The binder covered a surface of the target that combined strands, loops and flanking helices, where basic side chains lay among aromatic and aliphatic ones. The target was a toxin, or possibly one domain of it, from the bacterial candidate phyla. All structures and effects on binding described here came from calculation, and none from experiment.

Target sequence: MAFSIKFNEEKNQLLKATRRVSFEDVLEALKKKNLLADIAHPSQKHPRQQLYVVRIKDYAYAVPYITDTKKQEIFLKTIYPSRILTKIYLKGGNNEKNK

Starting sequence of the 89-residue minibinder: QSMLDADIDALAKRDPAAARMARRILNMVRNEGYSWEEAARILGIPIMVDEGEEDSFYVFDFPLGGKDVQLSFQESKDSGETSLWAFIQ

In silico complex, binder last:
């Protein structure tokens, strides 16, 4: 059993049209060990807000999400590319050191 | 103290200059009547806007002191709260 992953389909279509990424790409990244980080919000006042960093097409994307433990659901809010996270997680020589 | 003020205070412990920029952006939007896009334009900083049904994200990406900084201001439409994600390299 895992948390069910939910997202807004209208947002998904907008992401496909404007950024050529989708929540399905995120799901695939999670299955294929392309989850680079799972970051809790730095403020303890946001205990359910987290952010996945995923690799899609050799670039890092931020995926803010919220967890609802009562419903056992994760809600993905959006997907945006991040030059800085790409530098940190993919170009810093740490992801496949002896590739 | 708002959640956003706490977020910026935490950033100041990591990088005081980045926190000063976050505070300046916030002051322009909350106290000087600018939109996020207007603040970005005035500061000469690229912005990516991601507006959604539940949350909007205003993402500023800029060099600062030989580092790259990304500030993402997340506004929740349900709670009205704004929070800050900050990445520095």
């Amino acid at each position: 059993m895992a948390f069910s992953i939910k997202f807004n389909e209208e947002k998904n279509q907008l992401l496909k049209a404007t950024r050529r990424v989708s929540f399905e790409d995120v799901l695939e990244a999670l299955k294929k060990k392309n989850l680079l980080a799972d970051i809790a919000h730095p403020s303890q006042k946001h205990p359910r807000q987290q952010l996945y960093v995923v690799r899609i097409k050799d670039y890092a994307y931020a995926v803010p999400y919220i967890t609802d433990t009562k419903k056992q659901e994760i809600f993905l809010k959006t997907i945006y590319p991040s030059r800085i996270l790409t530098k940190i997680y993919l170009k810093g020589g740490n992801n496949e050191k002896n590739k | 103290q708002s959640m956003l003020d706490a977020d910026i205070d935490a950033l100041a412990k990591r990088d005081p200059a980045a926190a000063r920029m976050a505070r300046r952006i916030l002051n322009m939007v909350r106290n000087e009547g600018y939109s996020w896009e207007e603040a970005a334009r005035i500061l000469g900083i690229p912005i990516m806007v991601d507006e959604g049904e539940e949350d909007s994200f205003y993402v500023f990406d800029f060099p600062l002191g030989g580092k790259d900084v990304q500030l993402s201001f997340q506004e929740s439409k349900d709670s009205g709260e704004t929070s800050l994600w900050a990445f520095i390299q």

The binder met the target mainly through four strands and its first helix. Substitutions were made only in the binder, and each mutant was compared with the parent sequence, meaning the best design at that point.

## Met3 and Asp50

Leucine in place of Met3, with glutamine in place of Asp50, came out far behind in the prediction. In the first helix, Leu3 still lay against target Lys45 and His46. In the first strand, Gln50 hydrogen-bonded to target Lys11 and Thr78 but lacked the aspartate's salt bridges to Lys11 and Arg19. Removing a negative charge between these basic residues was the likelier cause.

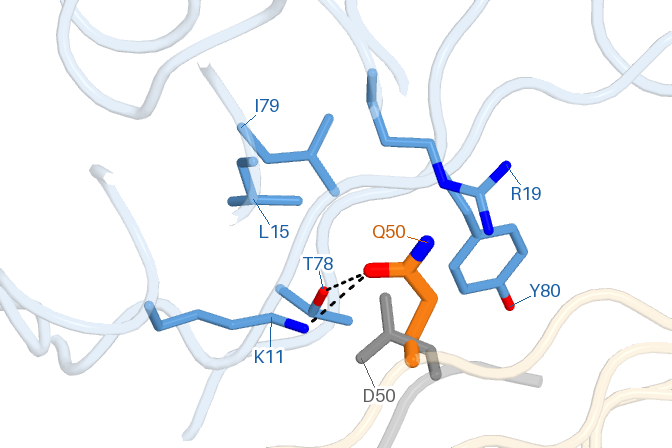
Glutamine in place of Asp50 near target Lys11, Arg19 and Thr78, with the old side chain gray, the new one orange and target residues blue. The close-ups each come from a single predicted structure, whose polar contacts are dashed; a bond that most other predictions lack is treated as absent in the text.

## Gln70 and Ile88

Tyrosine in place of Gln70 and arginine in place of Ile88 were strongly disfavored by the calculation. Gln70, in the third strand, had hydrogen-bonded to target Ser82. The bulkier tyrosine bonded to target Tyr80 instead, and binder Ser72 lost its own bond to that residue. Arg88 found no lasting partner where isoleucine had only grazed the target. Either disturbed hydrogen bonding or added positive charge near a basic surface could have contributed.

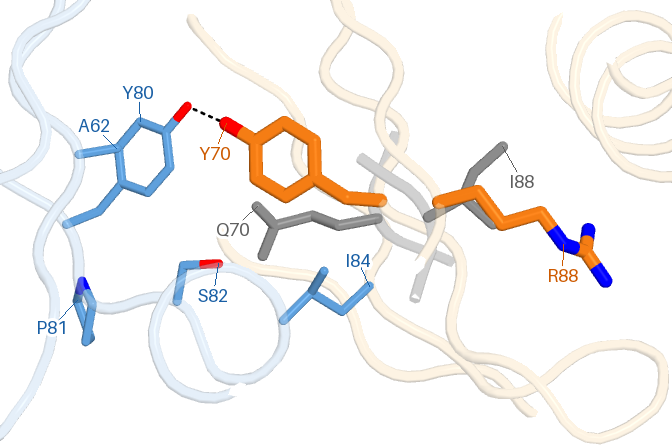
Tyrosine in place of Gln70 and arginine in place of Ile88, with target Tyr80, Ser82 and Ile84.

## Phe57 and Asp61

A mutant with methionine in place of Phe57 and asparagine in place of Asp61 was predicted to bind worse. Both sites lay in the second strand. Methionine retained the ring's contacts with target Pro64 and Tyr80 but not Thr78, while neutral Asn61 gave up a salt bridge to target Arg83. The costs in packing and charge could not be separated.

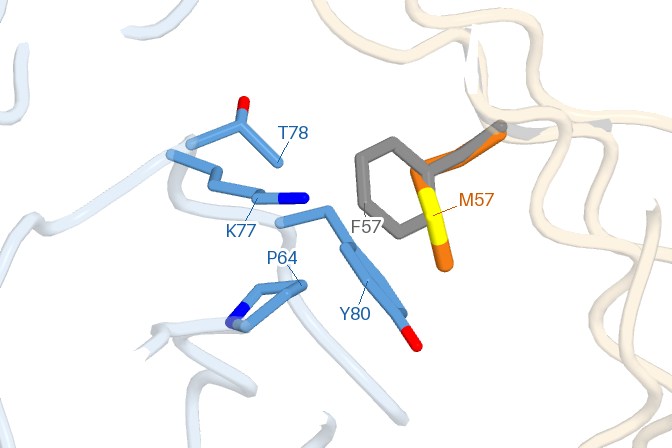
Methionine in place of Phe57, with target Pro64, Lys77, Thr78 and Tyr80.

## Met3 and Glu53

Alanine in place of Met3, with serine in place of Glu53, came out ahead in the prediction and became the parent sequence. Ala3 touched target Lys45 but no longer His46, which gained a hydrogen bond from binder Asp7. The smaller side chain may have made room for that bond. Loop residue 53 only brushed target Asn8 before and after, and its share of the gain was unclear.

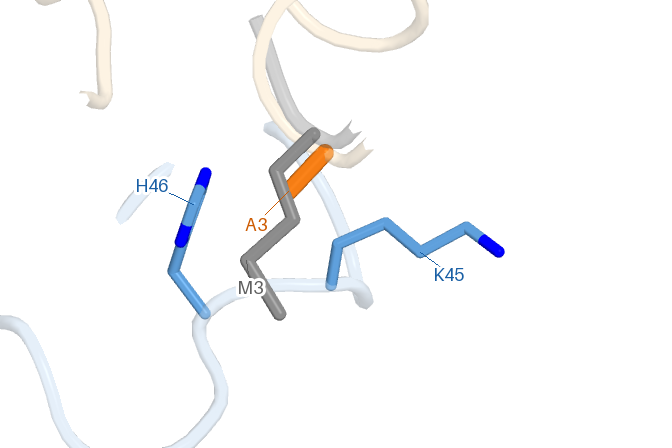
Alanine in place of Met3, with target Lys45 and His46.

## Phe57 and Asp68

Methionine in place of Phe57, paired with leucine in place of Asp68, was predicted to diminish binding sharply. Met57 lay against target Pro64 and Tyr80, missing Lys77 and Thr78, which phenylalanine reached in this parent. In the third strand, Leu68 kept the contact with target Ile84 but could not form the aspartate's salt bridges to Arg83 and Lys87. Both losses plausibly mattered.

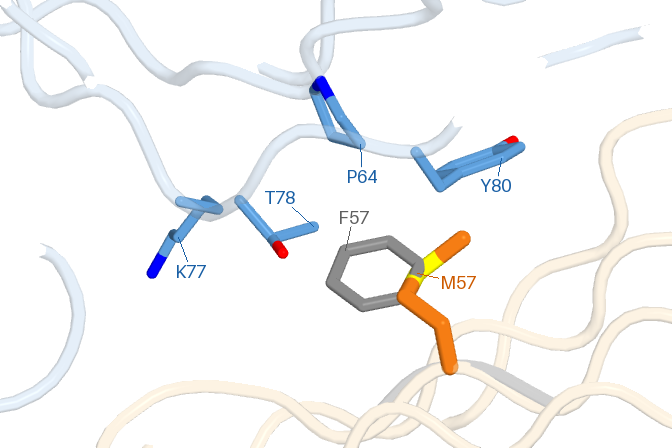
Methionine in place of Phe57 beside target Pro64, Lys77, Thr78 and Tyr80.

## Asp68 and Trp85

With serine in place of Asp68 and tyrosine in place of Trp85, the mutant was predicted to bind much worse. Ser68 offered target Lys87 a hydrogen bond, but the salt bridges were gone. In the fourth strand, Tyr85 kept target His41 and Leu51 and added Pro42, while losing Ala40, Gln49 and Gln50. A single ring apparently covered this patch less well than the broad indole.

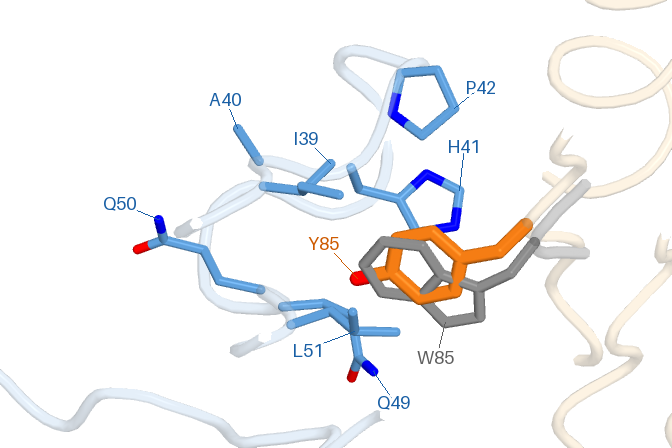
Tyrosine in place of Trp85, with target Ala40, His41, Pro42, Gln49, Gln50 and Leu51.

## Gln1 and Met48

Histidine in place of Gln1 and leucine in place of Met48 were together predicted to be harmless but no improvement, and were not kept. The terminal residue lost only a marginal contact with target Lys45. Leu48, in the first strand, preserved methionine's packing against target Tyr80 and extended it to Arg19 and Pro81. The site seemed to accept either hydrophobic side chain.

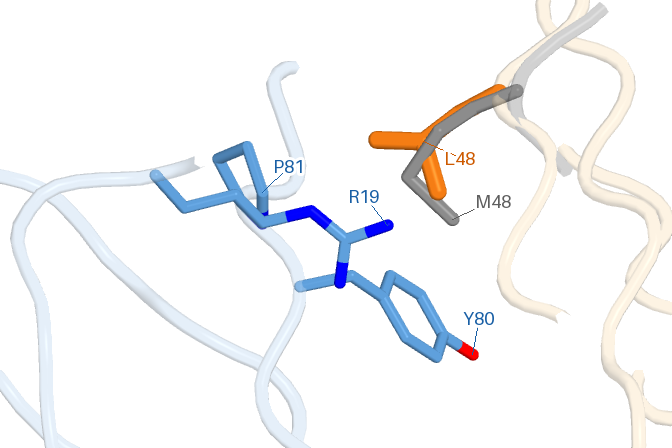
Leucine in place of Met48, with target Arg19, Tyr80 and Pro81.

## Ala10 and Ser72

Valine in place of Ala10 and alanine in place of Ser72 were favored by the calculation, and both entered the parent sequence. From the first helix, valine reached target Pro42 and Ser43, where alanine had made no persistent contact. Ala72, in the third strand, surrendered serine's hydrogen bond to target Tyr80. The new packing may have outweighed that loss, although neither substitution was tested alone.

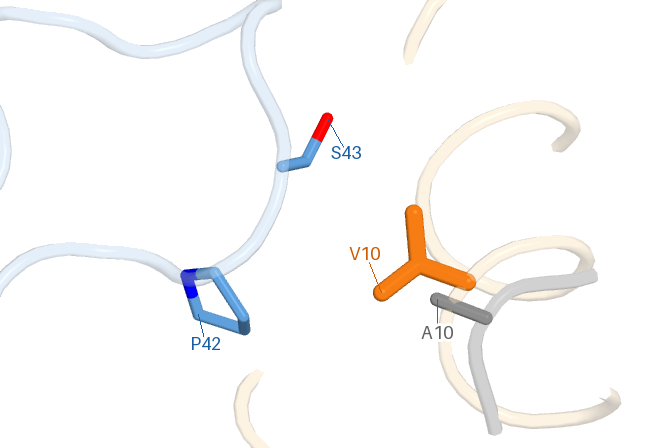
Valine in place of Ala10, with target Pro42 and Ser43.

## Glu51 and Glu54

Tryptophan in place of Glu51, with leucine in place of Glu54, was predicted to be very harmful. Residue 51, in the first strand, kept its backbone hydrogen bond to target Lys11. In the adjoining loop, Leu54 still touched target Phe75 but lost the hydrogen bond to Asn8. This small contact change hardly explained so large a drop, and removing negative charge near a basic surface may have contributed.

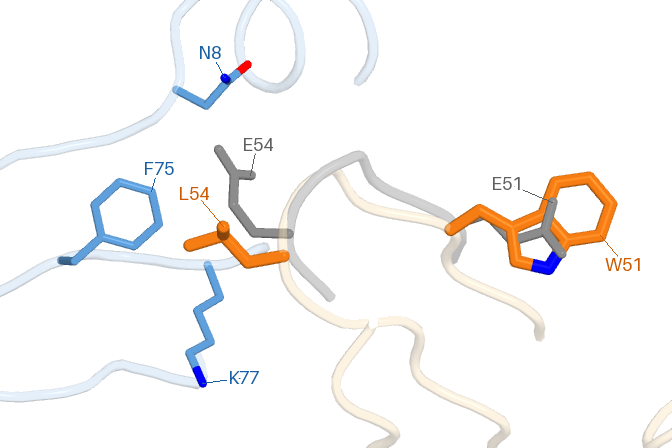
Tryptophan in place of Glu51 and leucine in place of Glu54, with target Asn8, Phe75 and Lys77.

## Asp68 and Leu84

The calculation disfavored threonine in place of Asp68 combined with glutamate in place of Leu84. Thr68 rested against target Ile84 without pairing with Arg83 or Lys87. Binder residue 84, in the fourth strand, kept its backbone hydrogen bond to target His41. The missing salt bridges were the clearest interface change, though replacing leucine with a charged residue might also have affected the binder's fold.

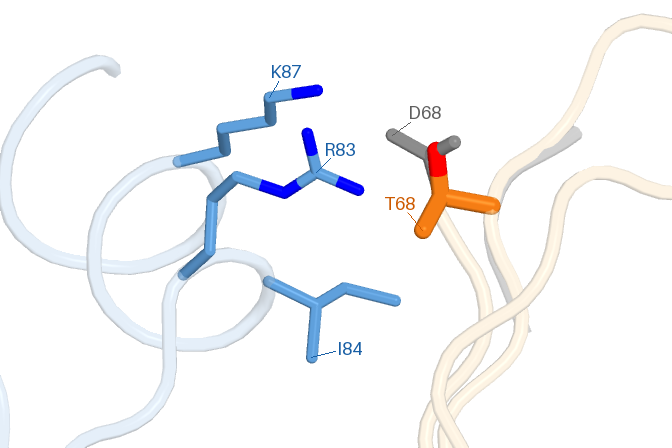
Threonine in place of Asp68, with target Arg83, Ile84 and Lys87.

## Glu54 and Phe57

Asparagine in place of Glu54 and tryptophan in place of Phe57 left the mutant far behind in the prediction. Asn54 held neither target Asn8 nor Phe75. Trp57, like methionine earlier, contacted target Pro64 and Tyr80 but not Lys77 or Thr78. This suggested that the site needed phenylalanine's particular shape, although the loop's lost contacts may also have counted.

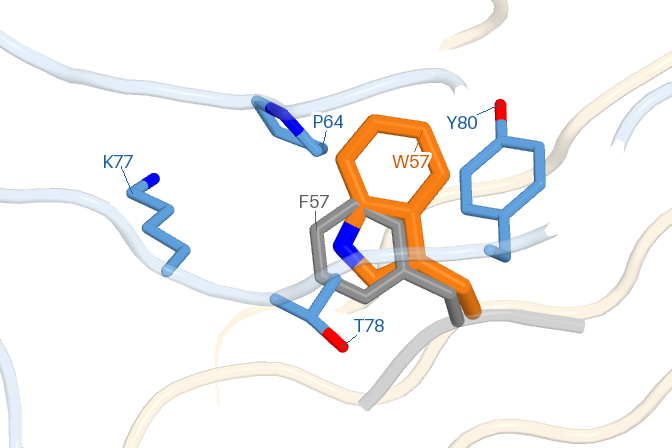
Tryptophan in place of Phe57, with target Pro64, Lys77, Thr78 and Tyr80.

## Asp61 and Ser83

Leucine in place of Asp61, with aspartate in place of Ser83, was predicted to diminish binding. Leu61 traded the salt bridge to target Arg83 for contact with Ile84. In the fourth strand, Asp83 retained serine's interactions and added a hydrogen bond to target His46, but binder Val10 lost target Pro42 and Ser43. The new contacts apparently did not compensate.

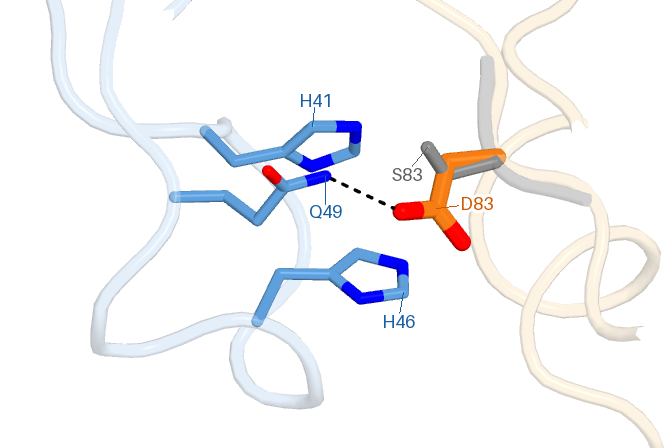
Aspartate in place of Ser83, with target His41, His46 and Gln49.

## Asp50 and Ile88

A mutant carrying asparagine in place of Asp50 and lysine in place of Ile88 was predicted to bind far worse. Asn50 hydrogen-bonded to target Arg19 and touched Tyr80, but lost the salt bridges to Lys11 and Arg19 and the bond to Thr78. Binder residue 88 remained peripheral. Because asparagine nearly matches aspartate in size, the result pointed to charge, possibly compounded by the added lysine.

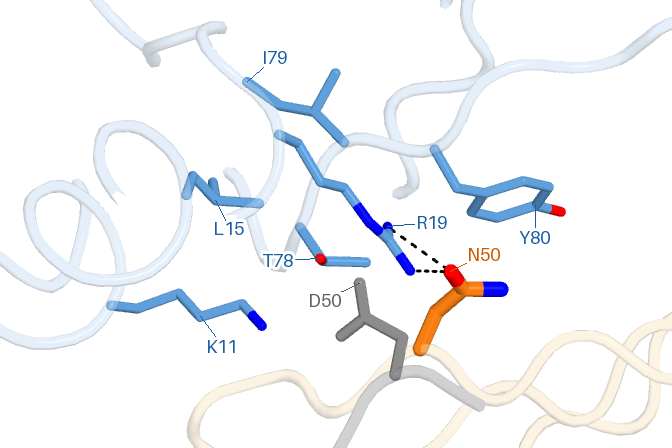
Asparagine in place of Asp50, with target Lys11, Arg19, Thr78 and Tyr80.

## Asp55 and Asp61

Asparagine in place of Asp55 and alanine in place of Asp61 came out behind in the prediction. Asn55, in the second strand, stayed against target Lys77 without the salt bridge, and Ala61 no longer engaged target Arg83. Hydrogen bonds gained elsewhere, including one from binder Gln74 to target Lys77, seemed insufficient to replace the charge pairing.

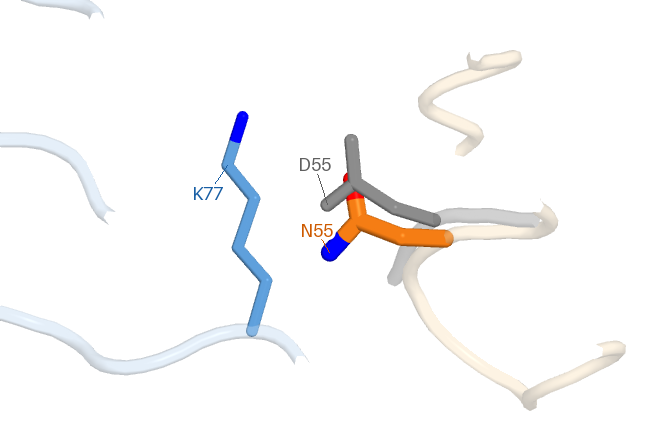
Asparagine in place of Asp55, with target Lys77.

## Ala3 and Asp68

Tyrosine in place of Ala3, with phenylalanine in place of Asp68, was predicted to be harmful. Tyr3 regained the contact with target His46 that methionine had made. Phe68 only skimmed target Arg83, Ile84 and Lys87, and binder Asp61 also lost its salt bridge to Arg83. As with the other replacements of Asp68, leaving basic residues unpaired was a plausible explanation.

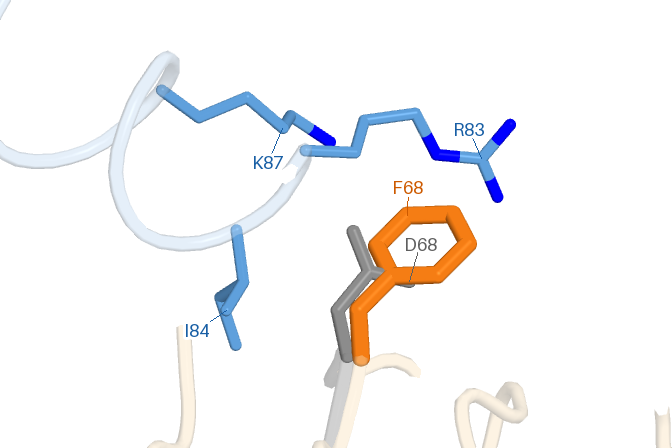
Phenylalanine in place of Asp68, with target Arg83, Ile84 and Lys87.

## Ala3 and Val49

Proline in place of Ala3 and alanine in place of Val49 came out about level in the prediction, so the parent sequence stood. Pro3 made only glancing contact with target Lys45 and His46, and residue 49, in the first strand, stayed at the edge of target Arg19. Neither side chain appeared to carry much of the interface.

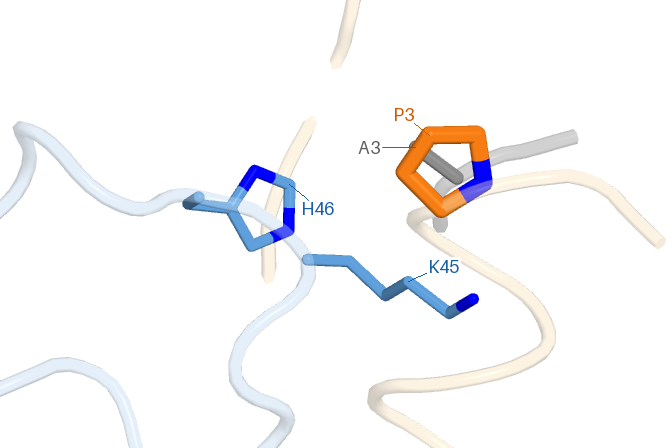
Proline in place of Ala3, with target Lys45 and His46.

## Gly52 and Gln74

Threonine in place of Gly52, with asparagine in place of Gln74, was predicted to boost binding, and both were retained. Glycine had made no stable contact from the first strand, whereas Thr52 lay against target Glu10 and Lys11, and binder Asp50 gained a backbone hydrogen bond to Lys11. In the third strand, the shorter Asn74 turned a marginal contact with target Lys77 into a hydrogen bond. Either change could have produced the gain.

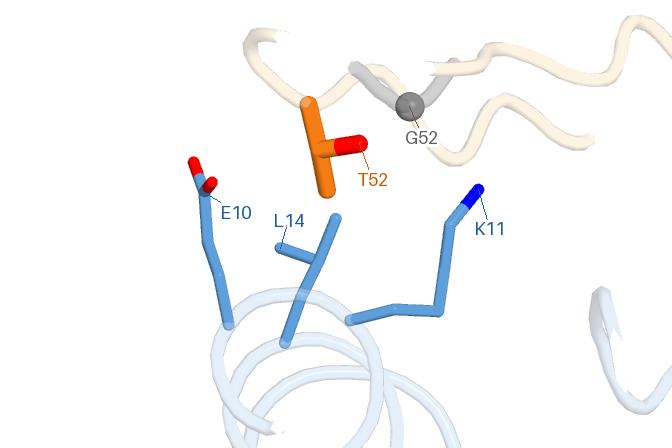
Threonine in place of Gly52, with target Glu10, Lys11 and Leu14.

## The resulting binder

That mutant was the best design overall, carrying Ala3, Val10, Thr52, Ser53, Ala72 and Asn74. It came out far ahead of the starting sequence in the prediction, with a confidently modelled interface.

Final sequence: QSALDADIDVLAKRDPAAARMARRILNMVRNEGYSWEEAARILGIPIMVDETSEDSFYVFDFPLGGKDVQLAFNESKDSGETSLWAFIQ

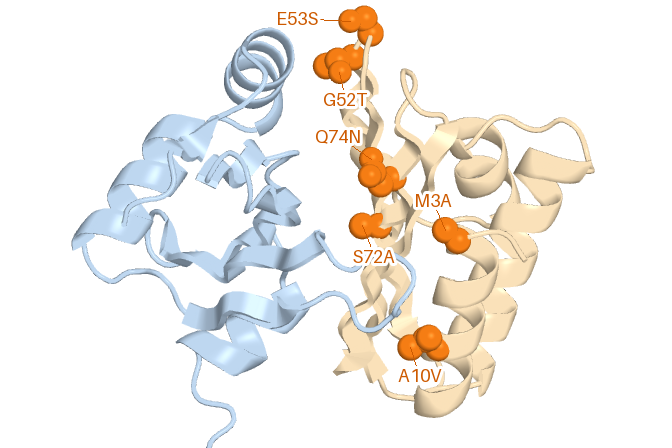
The final complex, with the target pale blue, the binder pale orange and side chains differing from the start as orange spheres.

The predictions favored acidic side chains opposite the target's basic ones, especially binder Asp50 against Lys11 and Arg19, and Asp68 against Arg83. Mutants lacking Glu54, Asp55 or Asp61 were also disfavored, although the final model showed no salt bridges from these residues.

Aromatic packing was favored from Phe57 against target Pro64, Lys77 and Thr78, and from Trp85 around target His41 and Leu51. Binder Val59 and Phe87 covered target Tyr80 but were never varied. Amides at positions 70 and 74 supplied hydrogen bonds to target Ser82 and Lys77. At the margins, gains accompanied a small residue at position 3 and compact, branched ones at 10 and 52.

Because substitutions came in pairs, these preferences were inferences. They argued against neutralizing the interface acids, replacing Phe57 or Trp85, and introducing a bulky ring at position 70 or positive charge at binder position 88.